# Editing a nanobody against a Vibrio HipA domain

The target, a HipA N-terminal subdomain 1 domain-containing protein from Vibrio: MSKLQQLDVFIGTNTKLGRLILPIGTETEFSFIYEDEWKHTGFPISPHIPFDDQASPRSIENYLRKLLPEGEAFEEMIQNTTISKNNTFGLIRKLGAETSGELSCKGKR

The starting nanobody, numbered sequentially rather than by an antibody scheme: QVQLVESGGGLVQAGGSLRLSCAASGSISNYIILGWYRQAPGKQRELVAAIVSDGQIYYADSVKGRFTLSRDNAKNTVYLQMNSLKPEDTAVYYCNVQRLRSYWGQGTQVTVSS

The predicted pose of the binder on its target:
Amino acid sequence: MSKLQQLDVFIGTNTKLGRLILPIGTETEFSFIYEDEWKHTGFPISPHIPFDDQASPRSIENYLRKLLPEGEAFEEMIQNTTISKNNTFGLIRKLGAETSGELSCKGKR
Amino acid sequence: QVQLVESGGGLVQAGGSLRLSCAASGSISNYIILGWYRQAPGKQRELVAAIVSDGQIYYADSVKGRFTLSRDNAKNTVYLQMNSLKPEDTAVYYCNVQRLRSYWGQGTQVTVSS
Repeated sequence: MSKLQQLDVFIGTNTKLGRLILPIGTETEFSFIYEDEWKHTGFPISPHIPFDDQASPRSIENYLRKLLPEGEAFEEMIQNTTISKNNTFGLIRKLGAETSGELSCKGKR
Repeated sequence: QVQLVESGGGLVQAGGSLRLSCAASGSISNYIILGWYRQAPGKQRELVAAIVSDGQIYYADSVKGRFTLSRDNAKNTVYLQMNSLKPEDTAVYYCNVQRLRSYWGQGTQVTVSS
């Protein structure tokens, strides 16, 4: 039995392309699993996160950090939360929850 | 906040060409997808062409070889060159920038007459 945190990742208006997974008790052991349907009809979101679902935790985290705000916007975000600037998953989850419809946060499923 | 404005749509005969432009009000440097979708009446919005992270470009099979996606970073503008247009390309074309959320333009109508 494993306990984990998960976010569903969407593209466009409503197409689920995959899931970002982080086991509870770690901040860096990311996995990214593509939806089978997306593997048939779509493309990898990065050449460093291929369709074999074996992308390294580092490759996944590097991708996620590119989605965070830059410069002053990032500093303002950090000042307004208790989430560490090094907690990539927590920051992504917070930003996803604050935007309508682009990401959903799912625990234990 | 990023605002997107499409232009370049219109009426064209089959076999013709159009170039769509999408001007962004801010930087378009951090994205999952940067590109174009289209929506024909009664159909769902579909991806046409996209630049993904690291600059790779993907095209829907229905437009591959006919459409070319490009960008001008100095102008924060994305272009879609559409050649050899067919009636089935008739749709509203939407510019899209997606990071954690999607930003969409208002759309520009492309109508291809037979």

On the target, the site spans a strand and turn (Phe10 to Thr13), a loop (Phe43 to Pro47), and a helical surface bearing Tyr63, Lys66, Leu67, Ile92 and Leu95. Each trial edits the working design, the best binder so far. All structures and binding effects are computed estimates that await experimental confirmation.

Trial 1. CDR2 receives glutamate in place of Val52, which packs against target Phe43, and aspartate in place of Ser53, which hydrogen-bonds to the target's Ile45 backbone. The predicted binding is far looser, and no reliable pose emerges. Two acids may be costly to bury against this hydrophobic loop.

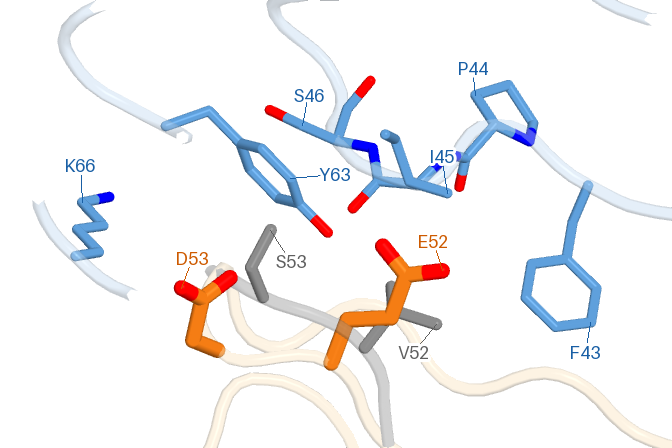
Glu52 and Asp53, overlaid on the earlier pose near target Phe43 and Ile45, with old side chains gray, new ones orange and target residues blue. Only one of the repeated predictions is pictured each time, with dashes for its possible hydrogen bonds; only those that persist from model to model count as bonds in the text.

Trial 2. CDR1 takes aspartate in place of Asn30, which hydrogen-bonds to target Glu70. Per the model, recognition probably stays intact. Asp30 makes no lasting contact, suggesting that the bond contributes little. Asn30 is retained.

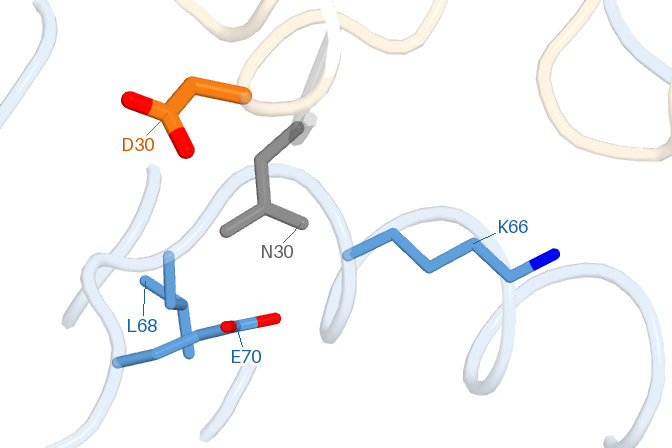
Aspartate in place of Asn30, with target Lys66 and Glu70.

Trial 3. CDR3 takes arginine in place of Ser102, which grazes target Gly12 and Glu102. The short prediction: likely no change. Arg102 packs against target Ile11 and hydrogen-bonds to Asn14 and the backbones of Gly12, Glu102 and Leu103. Repulsion from nearby target Lys106 may cancel these gains. Serine stays.

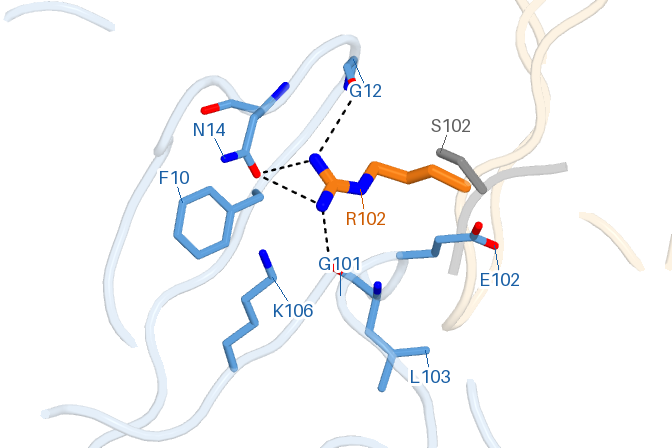
Arginine in place of Ser102, with target Gly12, Asn14 and Lys106.

Trial 4. The edit is arginine in place of CDR2's Tyr58, which rests on target Phe43 and Pro44. It is predicted to reduce affinity. Arg58 keeps Phe43 and bonds to the target's Gly42 backbone, but loses Pro44. Binder Leu47 and Gln56 also lose packing, and Asp54 its salt bridge. A flat ring probably seats this region better.

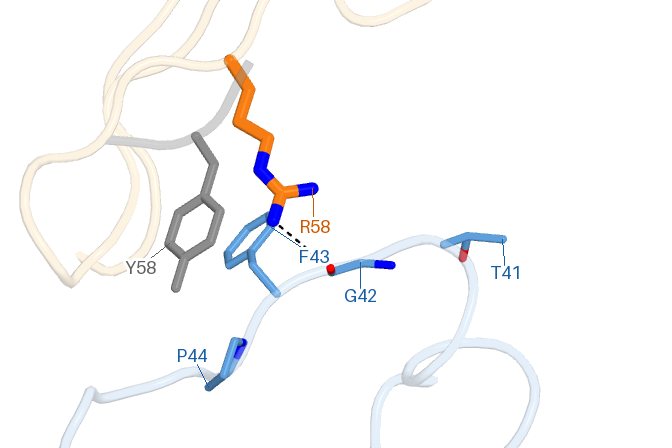
Arginine in place of Tyr58, with target Gly42, Phe43 and Pro44.

Trial 5. Next comes tyrosine in place of Ser102, which lies lightly against target Gly12 and Glu102. In predicted binding, the advantage goes heavily to the working design. The variant cannot be placed with confidence, perhaps because a rigid ring cannot bend into the space as arginine does.

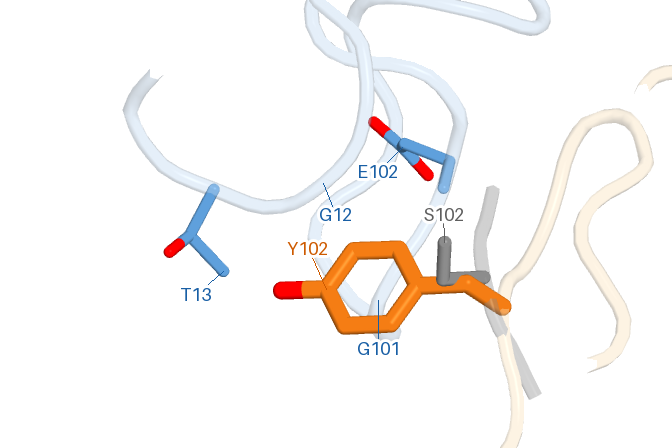
Tyrosine in place of Ser102, with target Gly12 and Glu102.

Trial 6. The edit is tryptophan in place of Val52, against target Phe43. It shifts modelled binding very unfavorably, leaving the pose uncertain. Tryptophan is hydrophobic like valine but probably too large here.

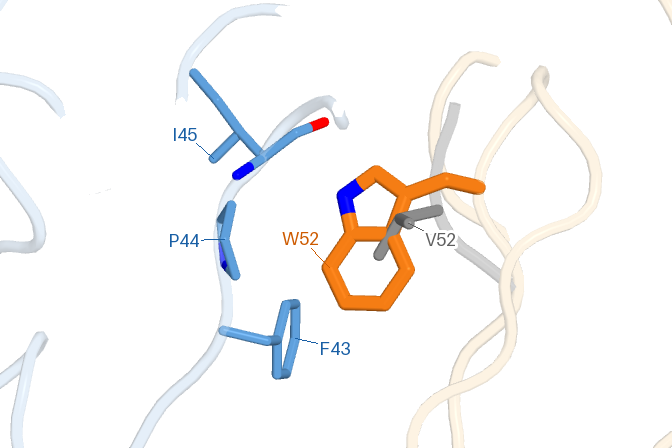
Trp52, overlaid on the earlier pose near target Phe43, Pro44 and Ile45.

Trial 7. The same contact with target Phe43 is tested with threonine in place of Val52. The binder is predicted to be tighter and becomes the working design. Thr52 still packs on Phe43, while framework Trp104 gains a hydrogen bond to target Thr13 and binder Gln56 eases off target Pro47. Threonine keeps valine's branched shape, which may preserve the fit, though the contacts do not fully explain the gain.

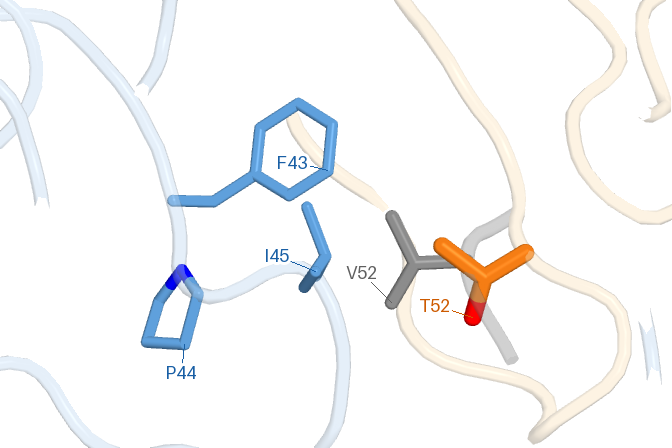
Threonine in place of Val52, with target Phe43 and Ile45.

Trial 8. The binder takes serine in place of Thr52, against target Phe43, and glycine in place of Asp54, which packs on target Pro47 and forms a salt bridge with Lys66. Per the model, recognition probably suffers greatly. Ser52 only brushes target Pro44, and Gly54 scarcely reaches Pro47. Shortening both side chains likely leaves CDR2 too little grip.

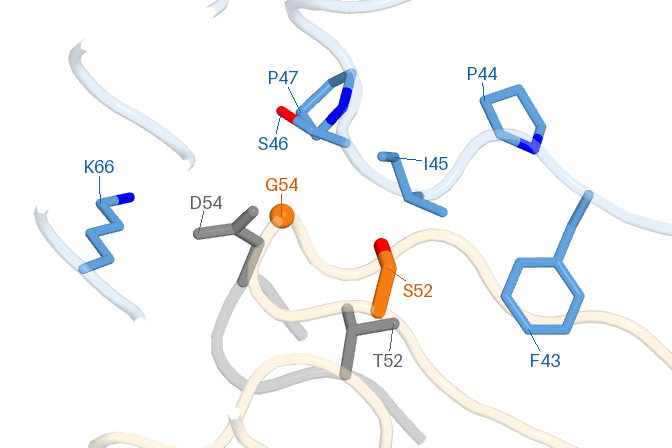
Ser52 and Gly54, with target Phe43, Pro47 and Lys66.

Trial 9. The edits are glutamine in place of Asp54, the partner of target Pro47 and Lys66, and tyrosine in place of CDR3's Val97, which has no stable contact. In brief, worse binding is expected. Gln54 keeps Pro47 but loses the salt bridge, and Tyr97 adds no persistent contact. The lost charge is a plausible cause, though the tyrosine could contribute.

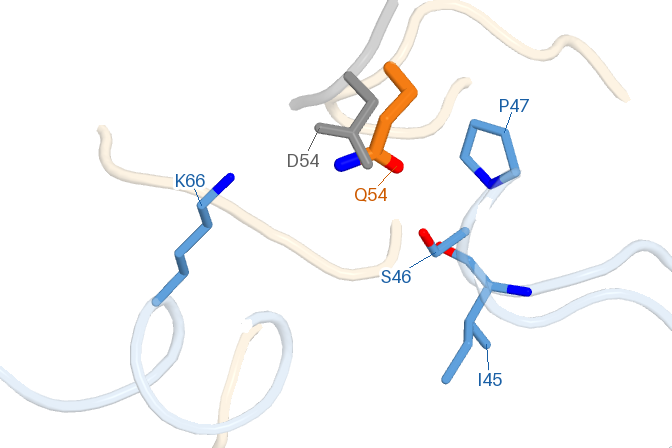
Glutamine in place of Asp54, with target Pro47 and Lys66.

Trial 10. CDR3 takes lysine in place of Gln98, which hydrogen-bonds to the target's Gly12 backbone. Affinity is predicted to fall sharply, and no dependable pose is found. A neutral amide probably suits this backbone contact better than a longer, charged side chain.

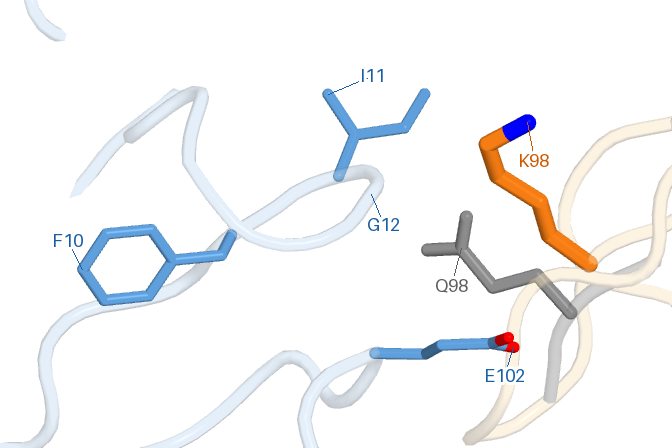
Lysine in place of Gln98, with target Phe10, Ile11 and Gly12.

Trial 11. The binder receives asparagine in place of Gln56, which skims target Pro44, Ser46 and Pro47, and leucine in place of Tyr58, which packs on target Gly42 and Phe43 and bonds to the Thr41 backbone. The computed comparison strongly favors the working design, and the variant's placement is unresolved. Losing tyrosine's ring and hydroxyl may be responsible, but neither edit is tested alone.

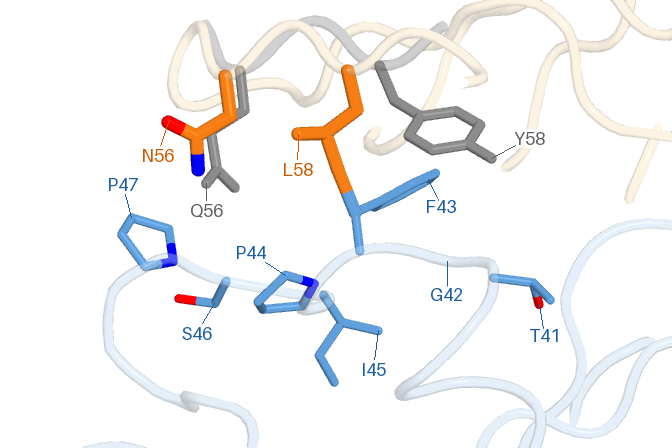
Asn56 and Leu58, with the target loop from Thr41 to Pro47.

Trial 12. The edit is isoleucine in place of Ser102, which now lies against target Gly101. Predicted binding shifts steeply downward, without a credible pose. Together with the tyrosine and arginine results, this suggests that bulk close to the backbone fits poorly here.

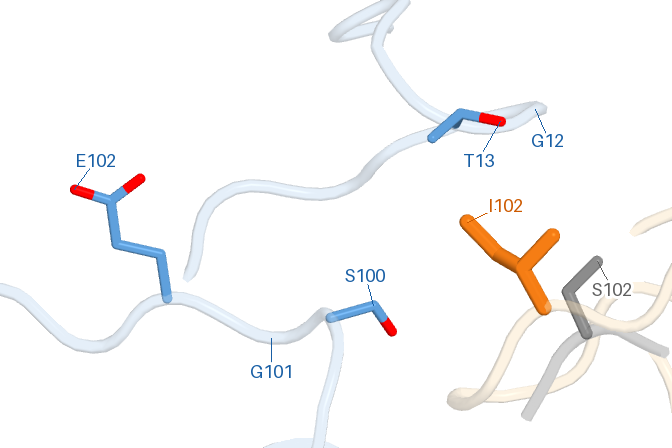
Isoleucine in place of Ser102, with target Gly101 and Glu102.

Trial 13. CDR1 takes phenylalanine in place of Tyr31, which has no consistent target contact. The model predicts a tighter binder, and this becomes the working design. Phe31 only grazes target Tyr63 and Leu67, but binder Asn30, Ile32 and Ile33 gain contacts with the target's Lys66 backbone, Ile45 and Phe43, respectively. Binder Ile33 leaves target Ile11, and Arg99 loses target Lys66 and Leu67. Removing the hydroxyl may let CDR1 settle differently.

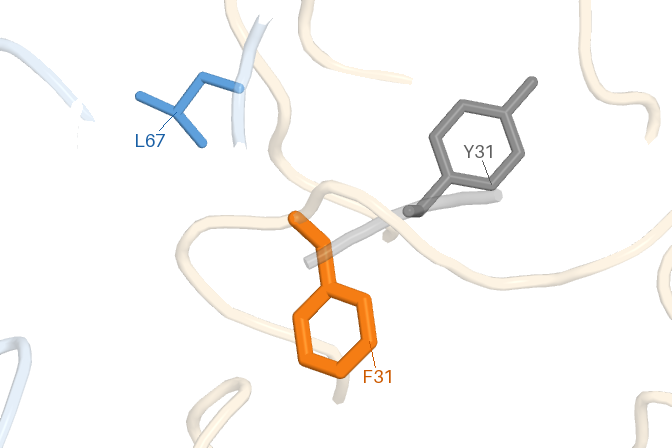
Phenylalanine in place of Tyr31, with target Leu67.

Trial 14. The edits are tryptophan in place of Thr52, which packs on target Phe43 and Ile45, and isoleucine in place of Gln56, at the fringe of target Pro47. Per the model, recognition is probably badly impaired, and the pose is indeterminate. Crowding by tryptophan could suffice, as in trial 6.

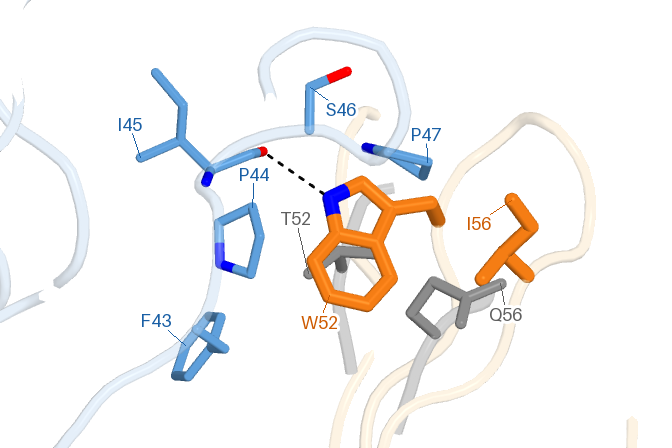
Trp52 and Ile56, with target Phe43, Ile45 and Pro47.

Trial 15. The binder takes tyrosine in place of both Ile32, which packs on target Ile45 and Leu67, and Gln98, which contacts target Ile11 and the Gly12 backbone. The short forecast: likely much worse binding. No convincing complex forms in the model, and either ring could overfill its space.

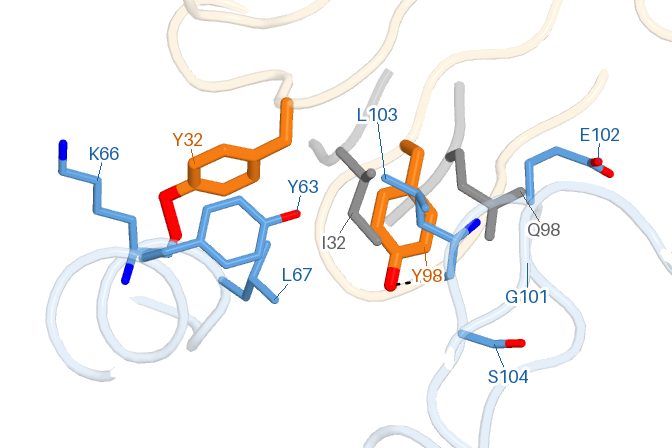
Tyr32 and Tyr98, with target Tyr63, Leu67 and Glu102.

Trial 16. The edits are leucine in place of Ile32, against target Ile45 and Leu67, and alanine in place of CDR3's Leu100, against target Ile92 and Leu95. The pair is predicted to reduce affinity greatly and yields no trustworthy pose. Alanine may leave a hydrophobic gap, though its share of the loss is unknown.

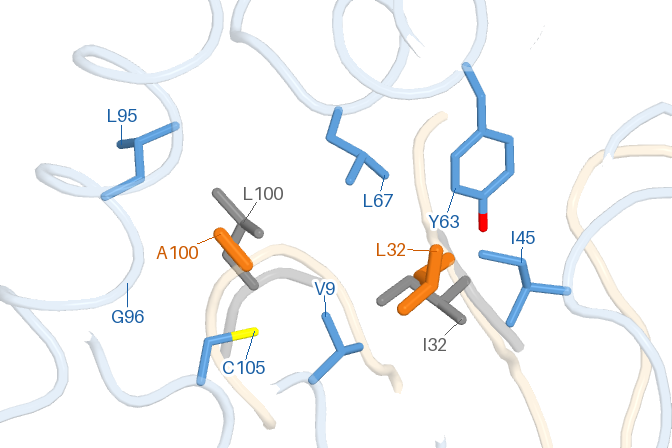
Leu32 and Ala100, with target Ile45, Leu67 and Leu95.

Trial 17. The sole edit is leucine in place of Ile32, again at target Ile45 and Leu67. The predicted advantage lies with the working design by a wide margin. Leu32 meets target Tyr63, Lys66 and Leu67 but loses Ile45, as does binder Thr52. Binder Asn30 and Gln98 lose contacts too. Isoleucine's branching appears important, so this edit could account for much of trial 16.

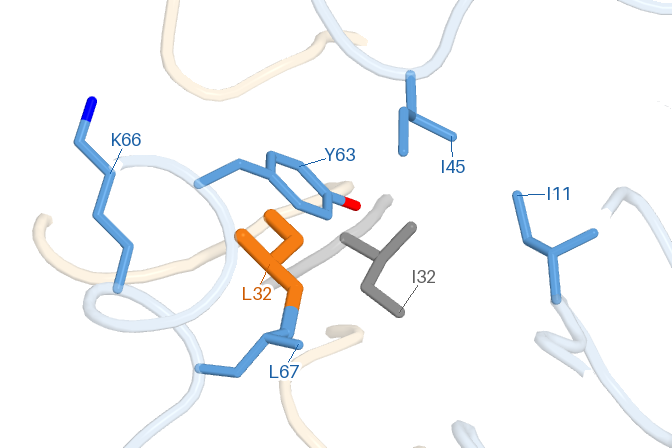
Leucine in place of Ile32, with target Ile45, Tyr63 and Leu67.

Trial 18. The binder takes leucine in place of Ile33, against target Phe43, and isoleucine in place of Leu100, against target Ile92 and Leu95. The pair shifts predicted binding favorably and is carried forward. Leu33 keeps Phe43, Ile100 adds target Leu67 to its contacts, and framework Arg45 reaches target Thr13. Better hydrophobic fit is plausible, but neither edit can be credited separately.

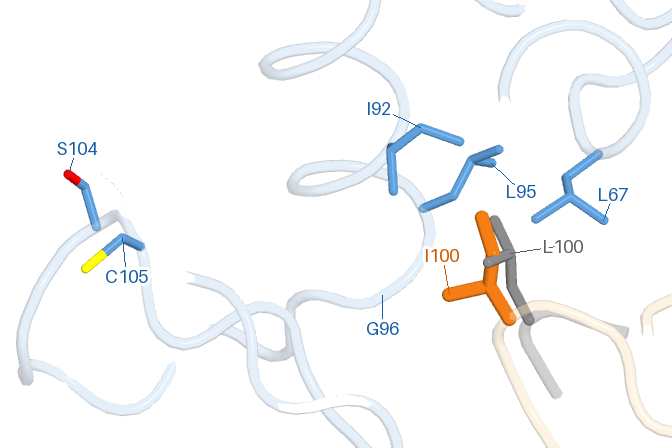
Isoleucine in place of Leu100, with target Leu67, Ile92 and Leu95.

Trial 19. The edit is asparagine in place of Leu33, which packs on target Phe43. Binding is expected to be far looser, and the model settles on no pose. A polar amide probably covers the aromatic ring poorly, whereas leucine and isoleucine both suit it.

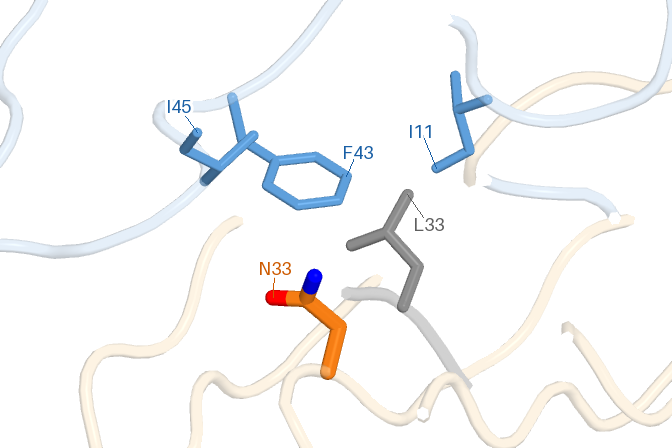
Asparagine in place of Leu33, with target Ile11, Phe43 and Ile45.

The best design comes from trial 18 and carries Phe31, Leu33, Thr52 and Ile100. Its modelled interface is confident, and it is predicted to bind far better than the start.

The final sequence: QVQLVESGGGLVQAGGSLRLSCAASGSISNFILLGWYRQAPGKQRELVAAITSDGQIYYADSVKGRFTLSRDNAKNTVYLQMNSLKPEDTAVYYCNVQRIRSYWGQGTQVTVSS

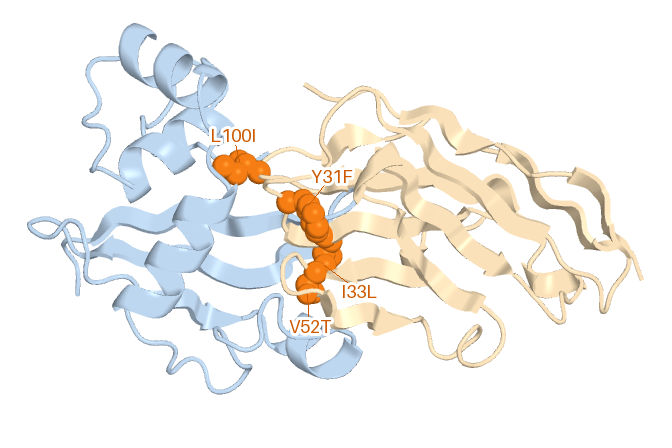
The final complex, with the target pale blue, the binder pale orange and side chains that differ from the start as orange spheres.

The predictions favor closely fitted, largely hydrophobic packing. Target Phe43 is surrounded by binder Leu33, Leu47, Thr52 and Tyr58, with a small branched residue preferred at 52 and the aromatic ring at 58. Binder Ile32 bridges target Ile45 and Leu67, and Ile100 covers target Leu67, Ile92 and Leu95. Phenylalanine is favored at binder position 31, apparently indirectly.

Among polar binder residues, the predictions support keeping Gln98 against the target's Gly12 backbone and Asp54 beside target Pro47, where it finally hydrogen-bonds to Ser46. They disfavor tryptophan at binder position 52, leucine at 32, asparagine at 33, arginine at 58, lysine at 98, tyrosine or isoleucine at 102, and paired acids at 52 and 53. Extra hydrogen bonds alone, as with Arg102, need not improve predicted binding.